# Side-chain swaps in a nanobody against a HicB antitoxin

Target sequence: MVTFMAFVRRQADGSCTVEFPDLPGCVAVAAHPEHAGALAGDELARYLAALTQFGEPIPKPSSNAQLAHDPRRGNAELVAFGIDPRLLGLAHALTYHTL

Starting nanobody: EVQLVESGGGLVQPGGSLRLSCAASGRSFSTAKMGWFRQAPGKGRELVASISSSGGSTYYPDSVEGRFTISRDNAKRMVYLQMNSLRAEDTAVYYCAALALDSGGRVILYWGQGTQVTVSS

The target is a HicB family antitoxin from a type II toxin-antitoxin system of Betaproteobacteria. The site spans a helical stretch from Glu43 to Phe54, the loop residues Gly55 and Glu56, and a loop and strand around Pro24, Gly25 and Val27.

All structures and effects on binding here are computed predictions, not measurements. Numbering is sequential along each chain, and CDR1 to CDR3 are the nanobody's variable loops. Every swap is in the nanobody, and each mutant is compared with the parent sequence, the best design up to that point.

## Glycine 35 to phenylalanine, serine 50 to histidine, alanine 97 to serine

Suppose someone makes these swaps. Would that be an upgrade for binding?

Result: No, a large predicted downgrade. In the parent sequence, Ser50 (CDR2) and Ala97 (CDR3) rest against target Phe54, and Gly35 (CDR1) grazes it. The mutant has no reliable pose. Added bulk and polarity may leave the target's ring without a suitable pocket.

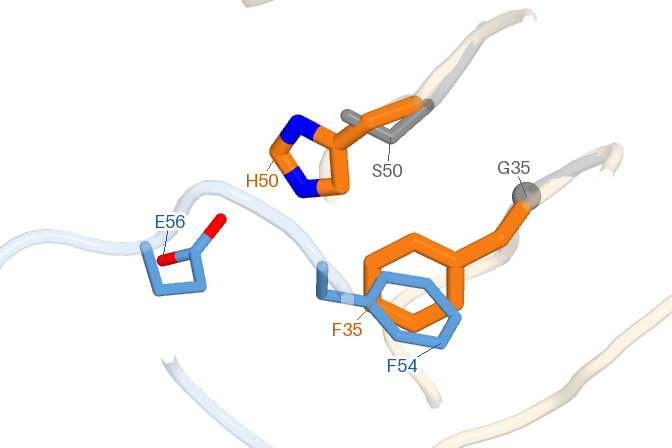
Gly35 to Phe and Ser50 to His overlaid on the parent pose near target Phe54 and Glu56, with old side chains gray, new ones orange and target residues blue. Throughout, dashed lines are the polar contacts of just the one model drawn; a bond that most other predictions lack is treated as absent in the text.

## Serine 50 to glycine, glycine 105 to arginine, leucine 109 to asparagine

If you try these swaps, what outcome for binding would you anticipate?

Result: A steep predicted decline, with no dependable placement. Ser50 and CDR3's Leu109 both meet target Phe54 in the parent sequence, while Gly105 brushes target Gly25. Trading a greasy leucine for a polar amide beside an aromatic ring is one plausible cost.

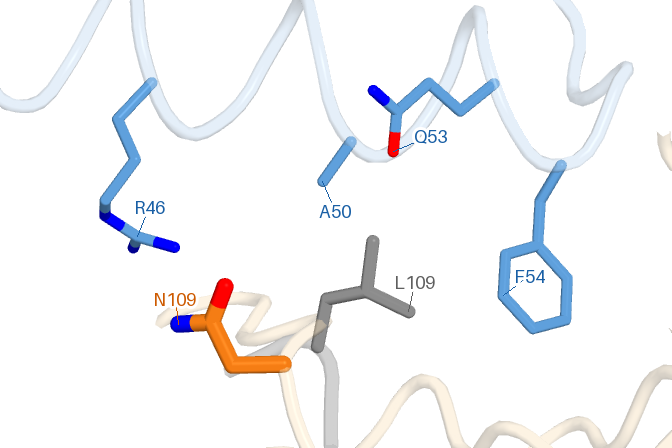
Leu109 to Asn overlaid on the parent pose, with target Arg46, Ala50, Gln53 and Phe54.

## Serine 50 to tyrosine, alanine 97 to glycine, glycine 105 to methionine

Does this combination favour binding or disfavour it?

Result: Neither, the prediction suggests. Tyr50 hydrogen-bonds to target Glu56 in place of serine's contact with target Phe54. Gly97 only grazes that ring, framework Leu47 loses its packing there, and Met105 stays marginal. The polar gain may offset the lost packing. The parent sequence is kept.

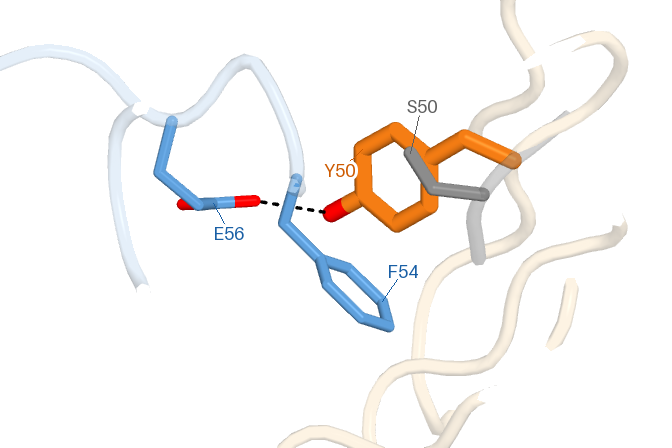
Ser50 to Tyr, with target Phe54 and Glu56.

## Glycine 104 to serine, valine 107 to leucine, isoleucine 108 to valine

Would these CDR3 swaps be an upgrade for binding?

Result: Yes, a large predicted upgrade, and all three carry forward into a new parent sequence. Ser104 gains a light touch on target Val27. Like valine, Leu107 lies against target Gly25 and Tyr47, and its backbone hydrogen-bonds to target Arg46 and the Gly25 backbone. Position 108 still just brushes target Arg46. Leucine's longer reach may improve the fit, but such similar contacts do not explain the size of the gain.

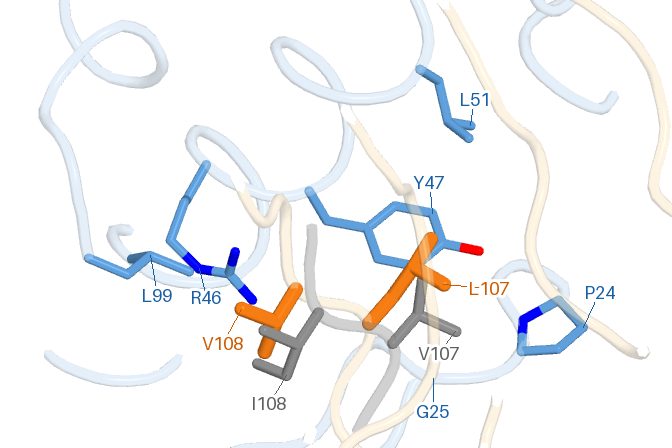
Val107 to Leu and Ile108 to Val, with target Gly25, Arg46 and Tyr47.

## Leucine 99 to isoleucine, leucine 109 to phenylalanine

What would you anticipate for binding with this CDR3 pair?

Result: A sharp predicted decline, leaving no trustworthy pose. Both leucines press on target Phe54 in the parent sequence. Their replacements are also hydrophobic, so shape probably matters: isoleucine branches nearer the backbone, and phenylalanine needs more room.

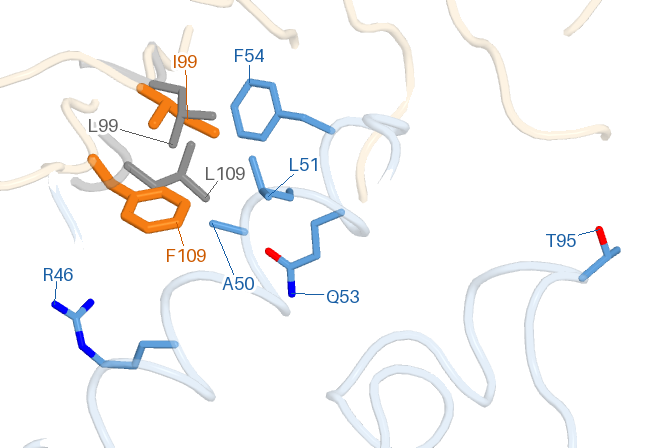
Leu99 to Ile and Leu109 to Phe, with target Ala50, Leu51, Gln53 and Phe54.

## Glycine 35 to alanine, leucine 99 to valine, tyrosine 110 to proline

Do these swaps favour binding or disfavour it?

Result: They strongly disfavour predicted binding, and no clear pose emerges. Alanine adds a methyl group near target Phe54, while valine shortens a side chain that reaches it. Tyr110 has no lasting target contact in the parent sequence, but proline could distort CDR3.

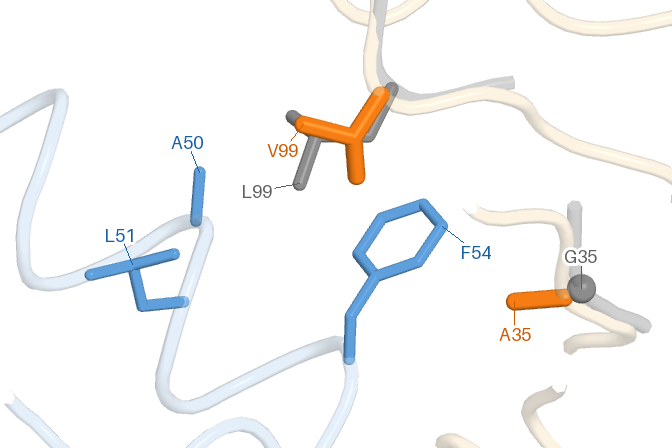
Gly35 to Ala and Leu99 to Val, with target Ala50, Leu51 and Phe54.

## Tyrosine 59 to isoleucine, leucine 107 to isoleucine, valine 108 to glutamate

Suppose someone introduces this set. Would binding get an upgrade?

Result: No, a predicted downgrade. CDR2's Ile59 newly reaches target Gly55 and Glu56, and Glu108 forms a salt bridge with target Arg46. However, Ile107 loses its packing against target Gly25 while keeping its hydrogen bonds, and the nanobody's Ser50 and Ala97 lose theirs against target Phe54. The new contacts apparently cannot make up for this.

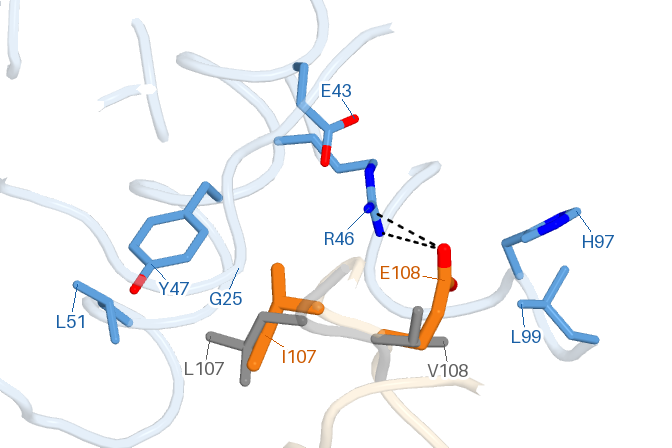
Leu107 to Ile and Val108 to Glu, with target Gly25, Glu43, Arg46 and Tyr47.

## Glycine 35 to tyrosine, leucine 101 to alanine

If you try this pair, what happens to binding?

Result: A large predicted decline, with no settled pose. In the parent sequence, Gly35 just touches target Phe54, and CDR3's Leu101 just touches target Gly25. Tyrosine may occupy space that the target's ring needs, though the shorter side chain at 101 could also contribute.

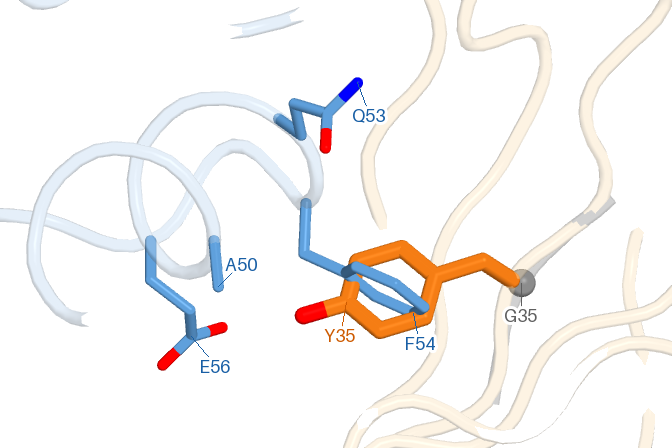
Gly35 to Tyr overlaid on the parent pose, with target Ala50, Gln53, Phe54 and Glu56.

## Lysine 33 to aspartate, arginine 106 to tyrosine

Does this pair favour binding or disfavour it?

Result: It heavily disfavours predicted binding, and the mutant cannot be placed reliably. In the parent sequence, Lys33 (CDR1) lies against target Phe54 and forms a salt bridge with target Glu56. Arg106 (CDR3) pairs with target Glu43 and leans on target Val27 and Arg46, despite the latter's like charge. Neither replacement can form those salt bridges, and aspartate may repel the glutamate.

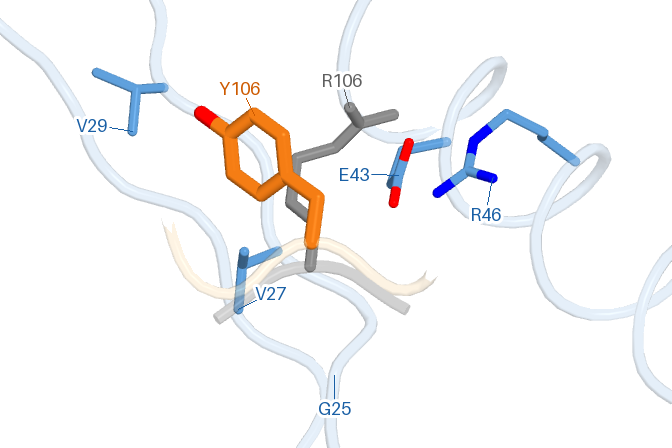
Arg106 to Tyr overlaid on the parent pose, with target Val27, Glu43 and Arg46.

## Lysine 33 to aspartate, leucine 107 to tryptophan, valine 108 to lysine

Would making these swaps be an upgrade for binding?

Result: No, a major predicted downgrade, without a credible pose. Aspartate again removes the positive partner of target Glu56. Tryptophan may be too large for leucine's place by target Gly25 and Tyr47, and Lys108 would bring like charge near target Arg46.

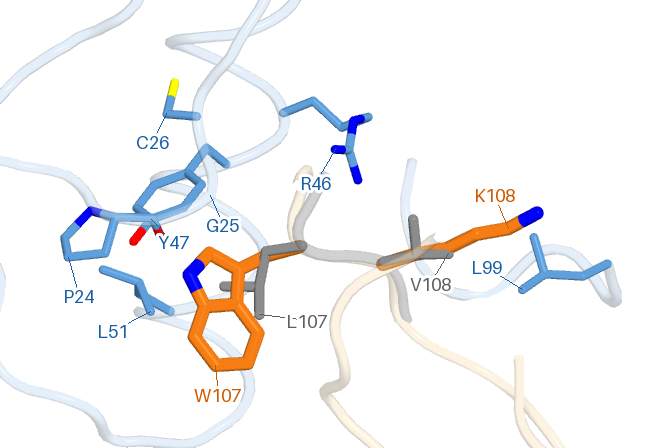
Leu107 to Trp and Val108 to Lys overlaid on the parent pose, with target Gly25, Arg46 and Tyr47.

## Glycine 105 to threonine, arginine 106 to lysine

What outcome for binding would you anticipate here?

Result: A steep predicted decline, in a different pose. Thr105 loses glycine's light contact with target Gly25 and Val27. Lys106 rests on target Pro24, with no salt bridge to target Glu43. Charge alone may not replace arginine's broad hydrogen-bonding tip, or threonine may restrict the loop.

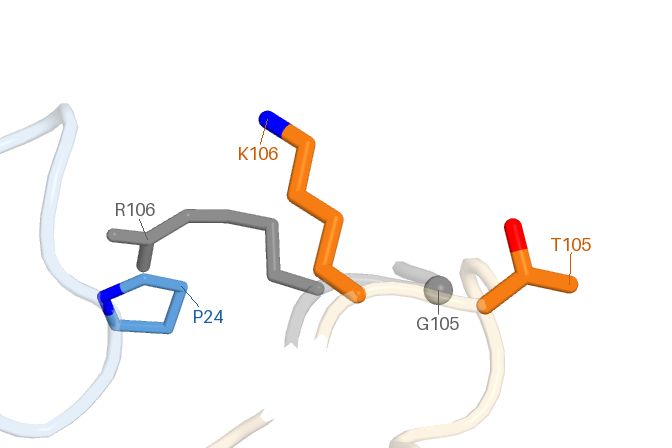
Gly105 to Thr and Arg106 to Lys near target Pro24, with the parent overlaid on the new pose.

## Leucine 99 to isoleucine, glycine 105 to asparagine

Is binding favoured or disfavoured by these swaps?

Result: Strongly disfavoured, as modelled. Ile99 keeps contact with target Phe54 and adds target Glu56, but Asn105 loses touch with the target and the pose shifts. The nanobody's Arg106 loses its salt bridge to target Glu43, and its Arg45 approaches the like-charged target Arg46. A new hydrogen bond from Lys33 to the target's Phe54 backbone apparently does not compensate.

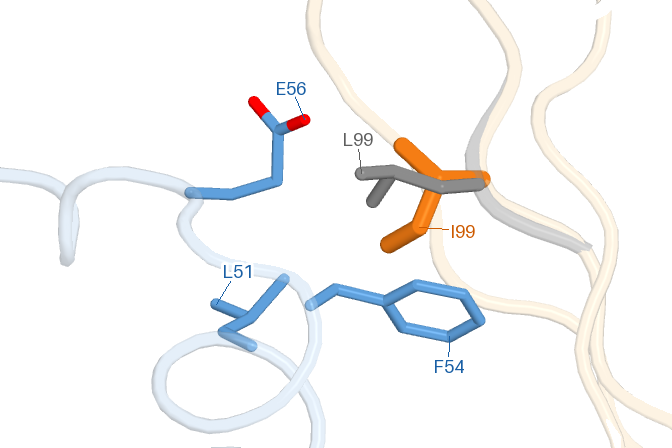
Leu99 to Ile near target Leu51, Phe54 and Glu56, with the parent overlaid on the new pose.

## Serine 50 to valine, arginine 106 to leucine, leucine 109 to threonine

Suppose someone tries this trio. Is it an upgrade for binding?

Result: No, a large predicted downgrade, with the pose unresolved. Leucine cannot take over arginine's pairing with target Glu43. The other swaps both alter the surface meeting target Phe54, and threonine makes it more polar, so several causes are possible.

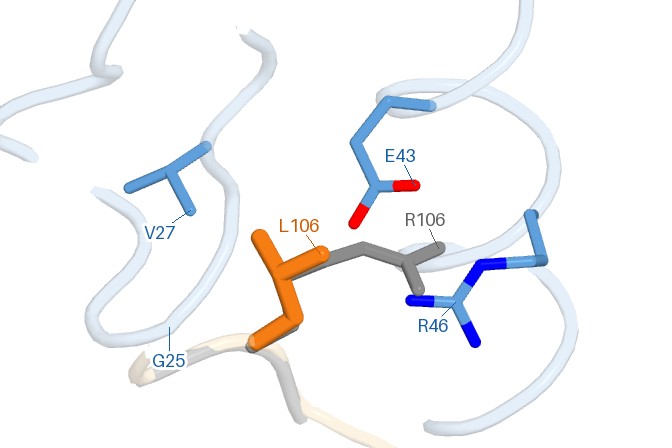
Arg106 to Leu overlaid on the parent pose, with target Val27, Glu43 and Arg46.

## Arginine 106 to asparagine, leucine 107 to phenylalanine, leucine 109 to threonine

If you make these CDR3 swaps, what would you expect for binding?

Result: A sharp predicted decline, with no convincing pose. Asparagine lacks the length and charge that arginine offers target Glu43. Phenylalanine may crowd target Gly25 and Tyr47, while threonine gives target Phe54 less hydrophobic surface than leucine does.

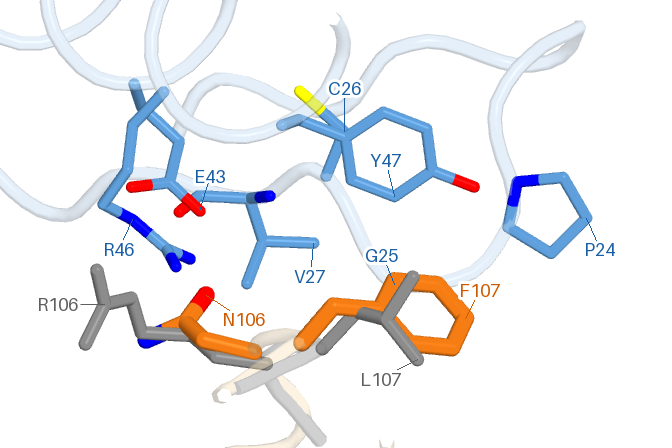
Arg106 to Asn and Leu107 to Phe overlaid on the parent pose, with target Gly25, Glu43, Arg46 and Tyr47.

## Leucine 101 to tyrosine, leucine 109 to valine

Does this CDR3 pair favour binding or disfavour it?

Result: It favours predicted binding, and both swaps join the parent sequence. Tyr101 settles against target Gly25, which leucine only brushed. Val109 keeps contact with target Phe54 and adds target Ala50, although the nanobody's Ser50 loses its packing on that ring. A flat ring may suit the surface at a glycine, and compact valine may sit closer to the helix. Either could supply the gain.

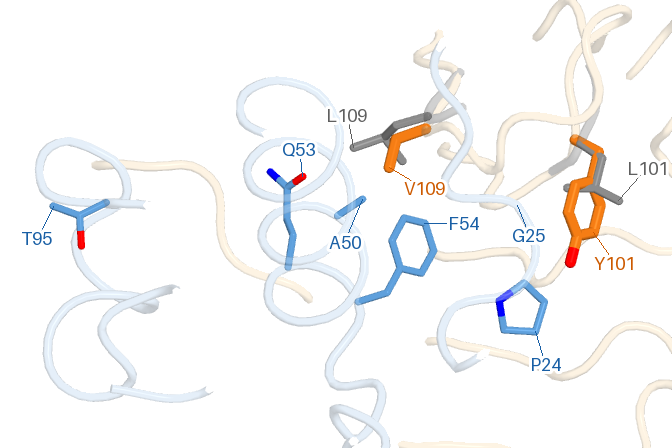
Leu101 to Tyr and Leu109 to Val, with target Gly25, Ala50 and Phe54.

## Leucine 107 to valine, valine 108 to threonine

Would swapping in these residues be an upgrade for binding?

Result: No, a predicted downgrade. Val107 retains leucine's contacts with target Gly25, Arg46 and Tyr47, and Thr108 still skims target Arg46. Elsewhere, the nanobody's Arg106 gains packing on target Val27, while its Lys33 loses packing on target Phe54. The local contacts offer no clear explanation, though the result fits a preference for leucine at 107.

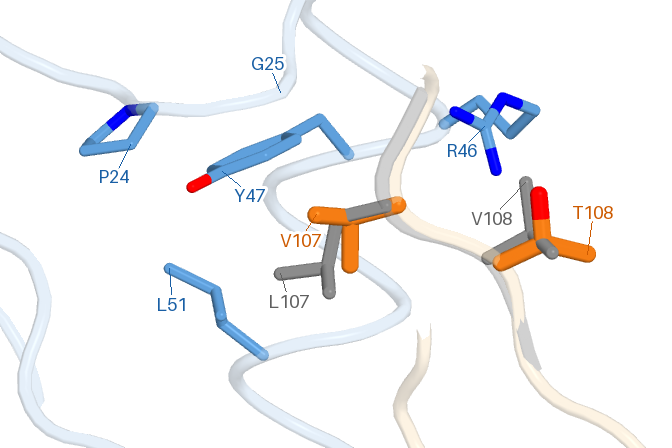
Leu107 to Val and Val108 to Thr, with target Gly25, Arg46 and Tyr47.

## Glycine 35 to serine, alanine 98 to isoleucine

How would you expect binding to respond to this pair?

Result: With a predicted decline and a different pose. Gly35 and CDR3's Ala98 both graze target Phe54 in the parent sequence. Now Ser35 brushes target Val29, and Ile98 has no stable target contact. The extra bulk may displace the ring from its usual place.

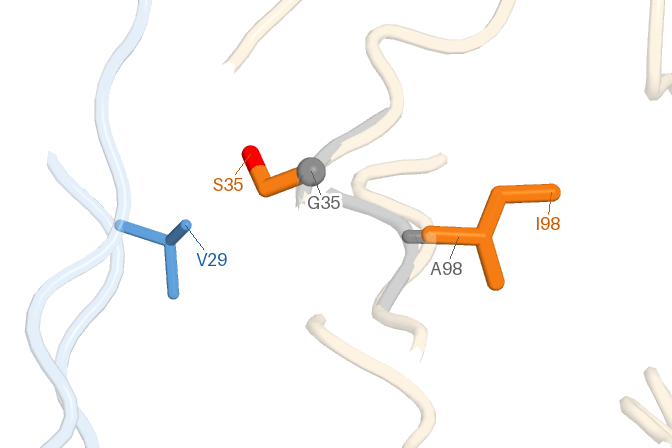
Gly35 to Ser and Ala98 to Ile near target Val29, with the parent overlaid on the new pose.

## Arginine 106 to tyrosine, leucine 107 to isoleucine, valine 108 to isoleucine

Do these neighbouring swaps favour binding or disfavour it?

Result: They strongly disfavour predicted binding, and no reliable pose remains. Tyrosine cannot keep the salt bridge to target Glu43, and the isoleucines reshape the segment beside target Gly25, Arg46 and Tyr47. Earlier designs hold a pose with either isoleucine, so losing arginine is the likeliest cause.

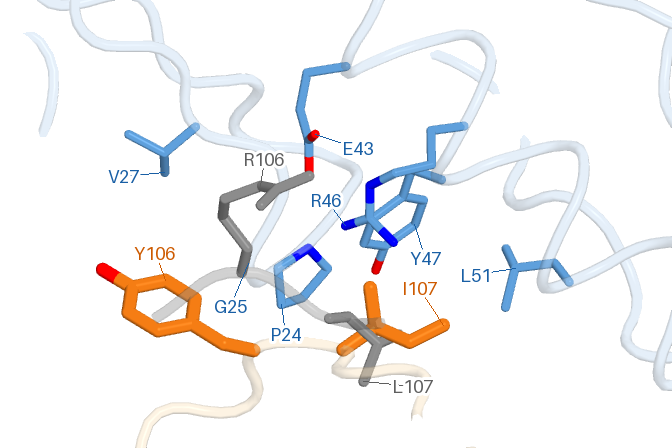
Arg106 to Tyr and Leu107 to Ile, with target Gly25, Glu43, Arg46 and Tyr47.

## Leucine 99 to isoleucine, glycine 105 to tyrosine

Suppose someone makes both swaps. Would that be an upgrade for binding?

Result: No, a large predicted downgrade, with no dependable placement. The swaps alter Leu99's fit against target Phe54 and put a ring where Gly105 skims target Gly25. Since methionine at 105 appears earlier without a net loss, isoleucine is the stronger suspect, though it is never tested alone.

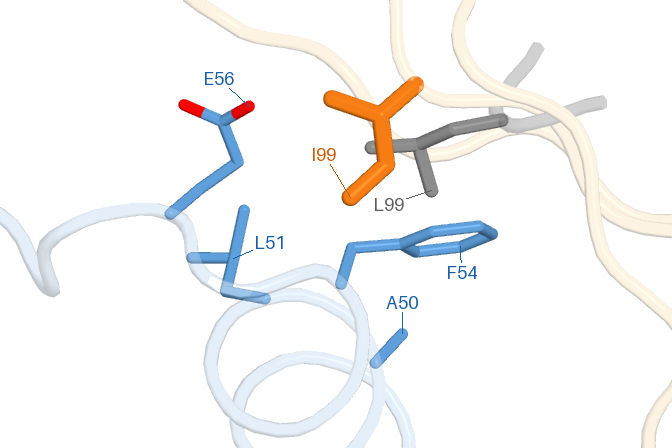
Leu99 to Ile, with target Ala50, Leu51, Phe54 and Glu56.

## The best design

Final nanobody: EVQLVESGGGLVQPGGSLRLSCAASGRSFSTAKMGWFRQAPGKGRELVASISSSGGSTYYPDSVEGRFTISRDNAKRMVYLQMNSLRAEDTAVYYCAALAYDSSGRLVVYWGQGTQVTVSS

This design carries Tyr101, Ser104, Leu107, Val108 and Val109, all in CDR3. It is predicted to bind far better than the starting nanobody, with moderate confidence in the modelled interface.

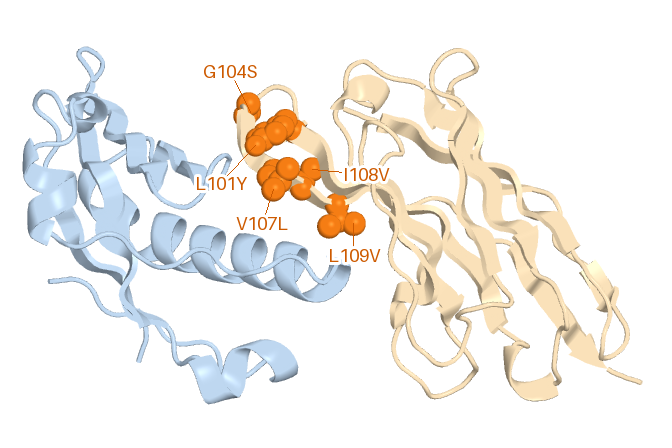
The final complex, with the target pale blue, the nanobody pale orange and the changed side chains as orange spheres.

## What this target wants from a binder

The predictions favour a close-fitting, largely hydrophobic pocket for target Phe54, formed by the nanobody's Phe37, Leu47, Ala97, Leu99 and Val109, with glycine left at 35. Nanobody Phe37 and Trp111 also rest against target Gln53.

They favour positive partners for the target's glutamates: Lys33 for Glu56 and Arg106 for Glu43. Near target Gly25, the preferred combination is an aromatic Tyr101 with Leu107, which also meets target Tyr47 and hydrogen-bonds through its backbone to target Gly25 and Arg46.

The swaps to avoid are those that enlarge Gly35, replace Leu99 or Arg106, reverse the charge at 33, put a large ring at 107, or make 109 polar or aromatic. Every mutant combines several swaps, so these preferences are inferred from patterns rather than isolated effects.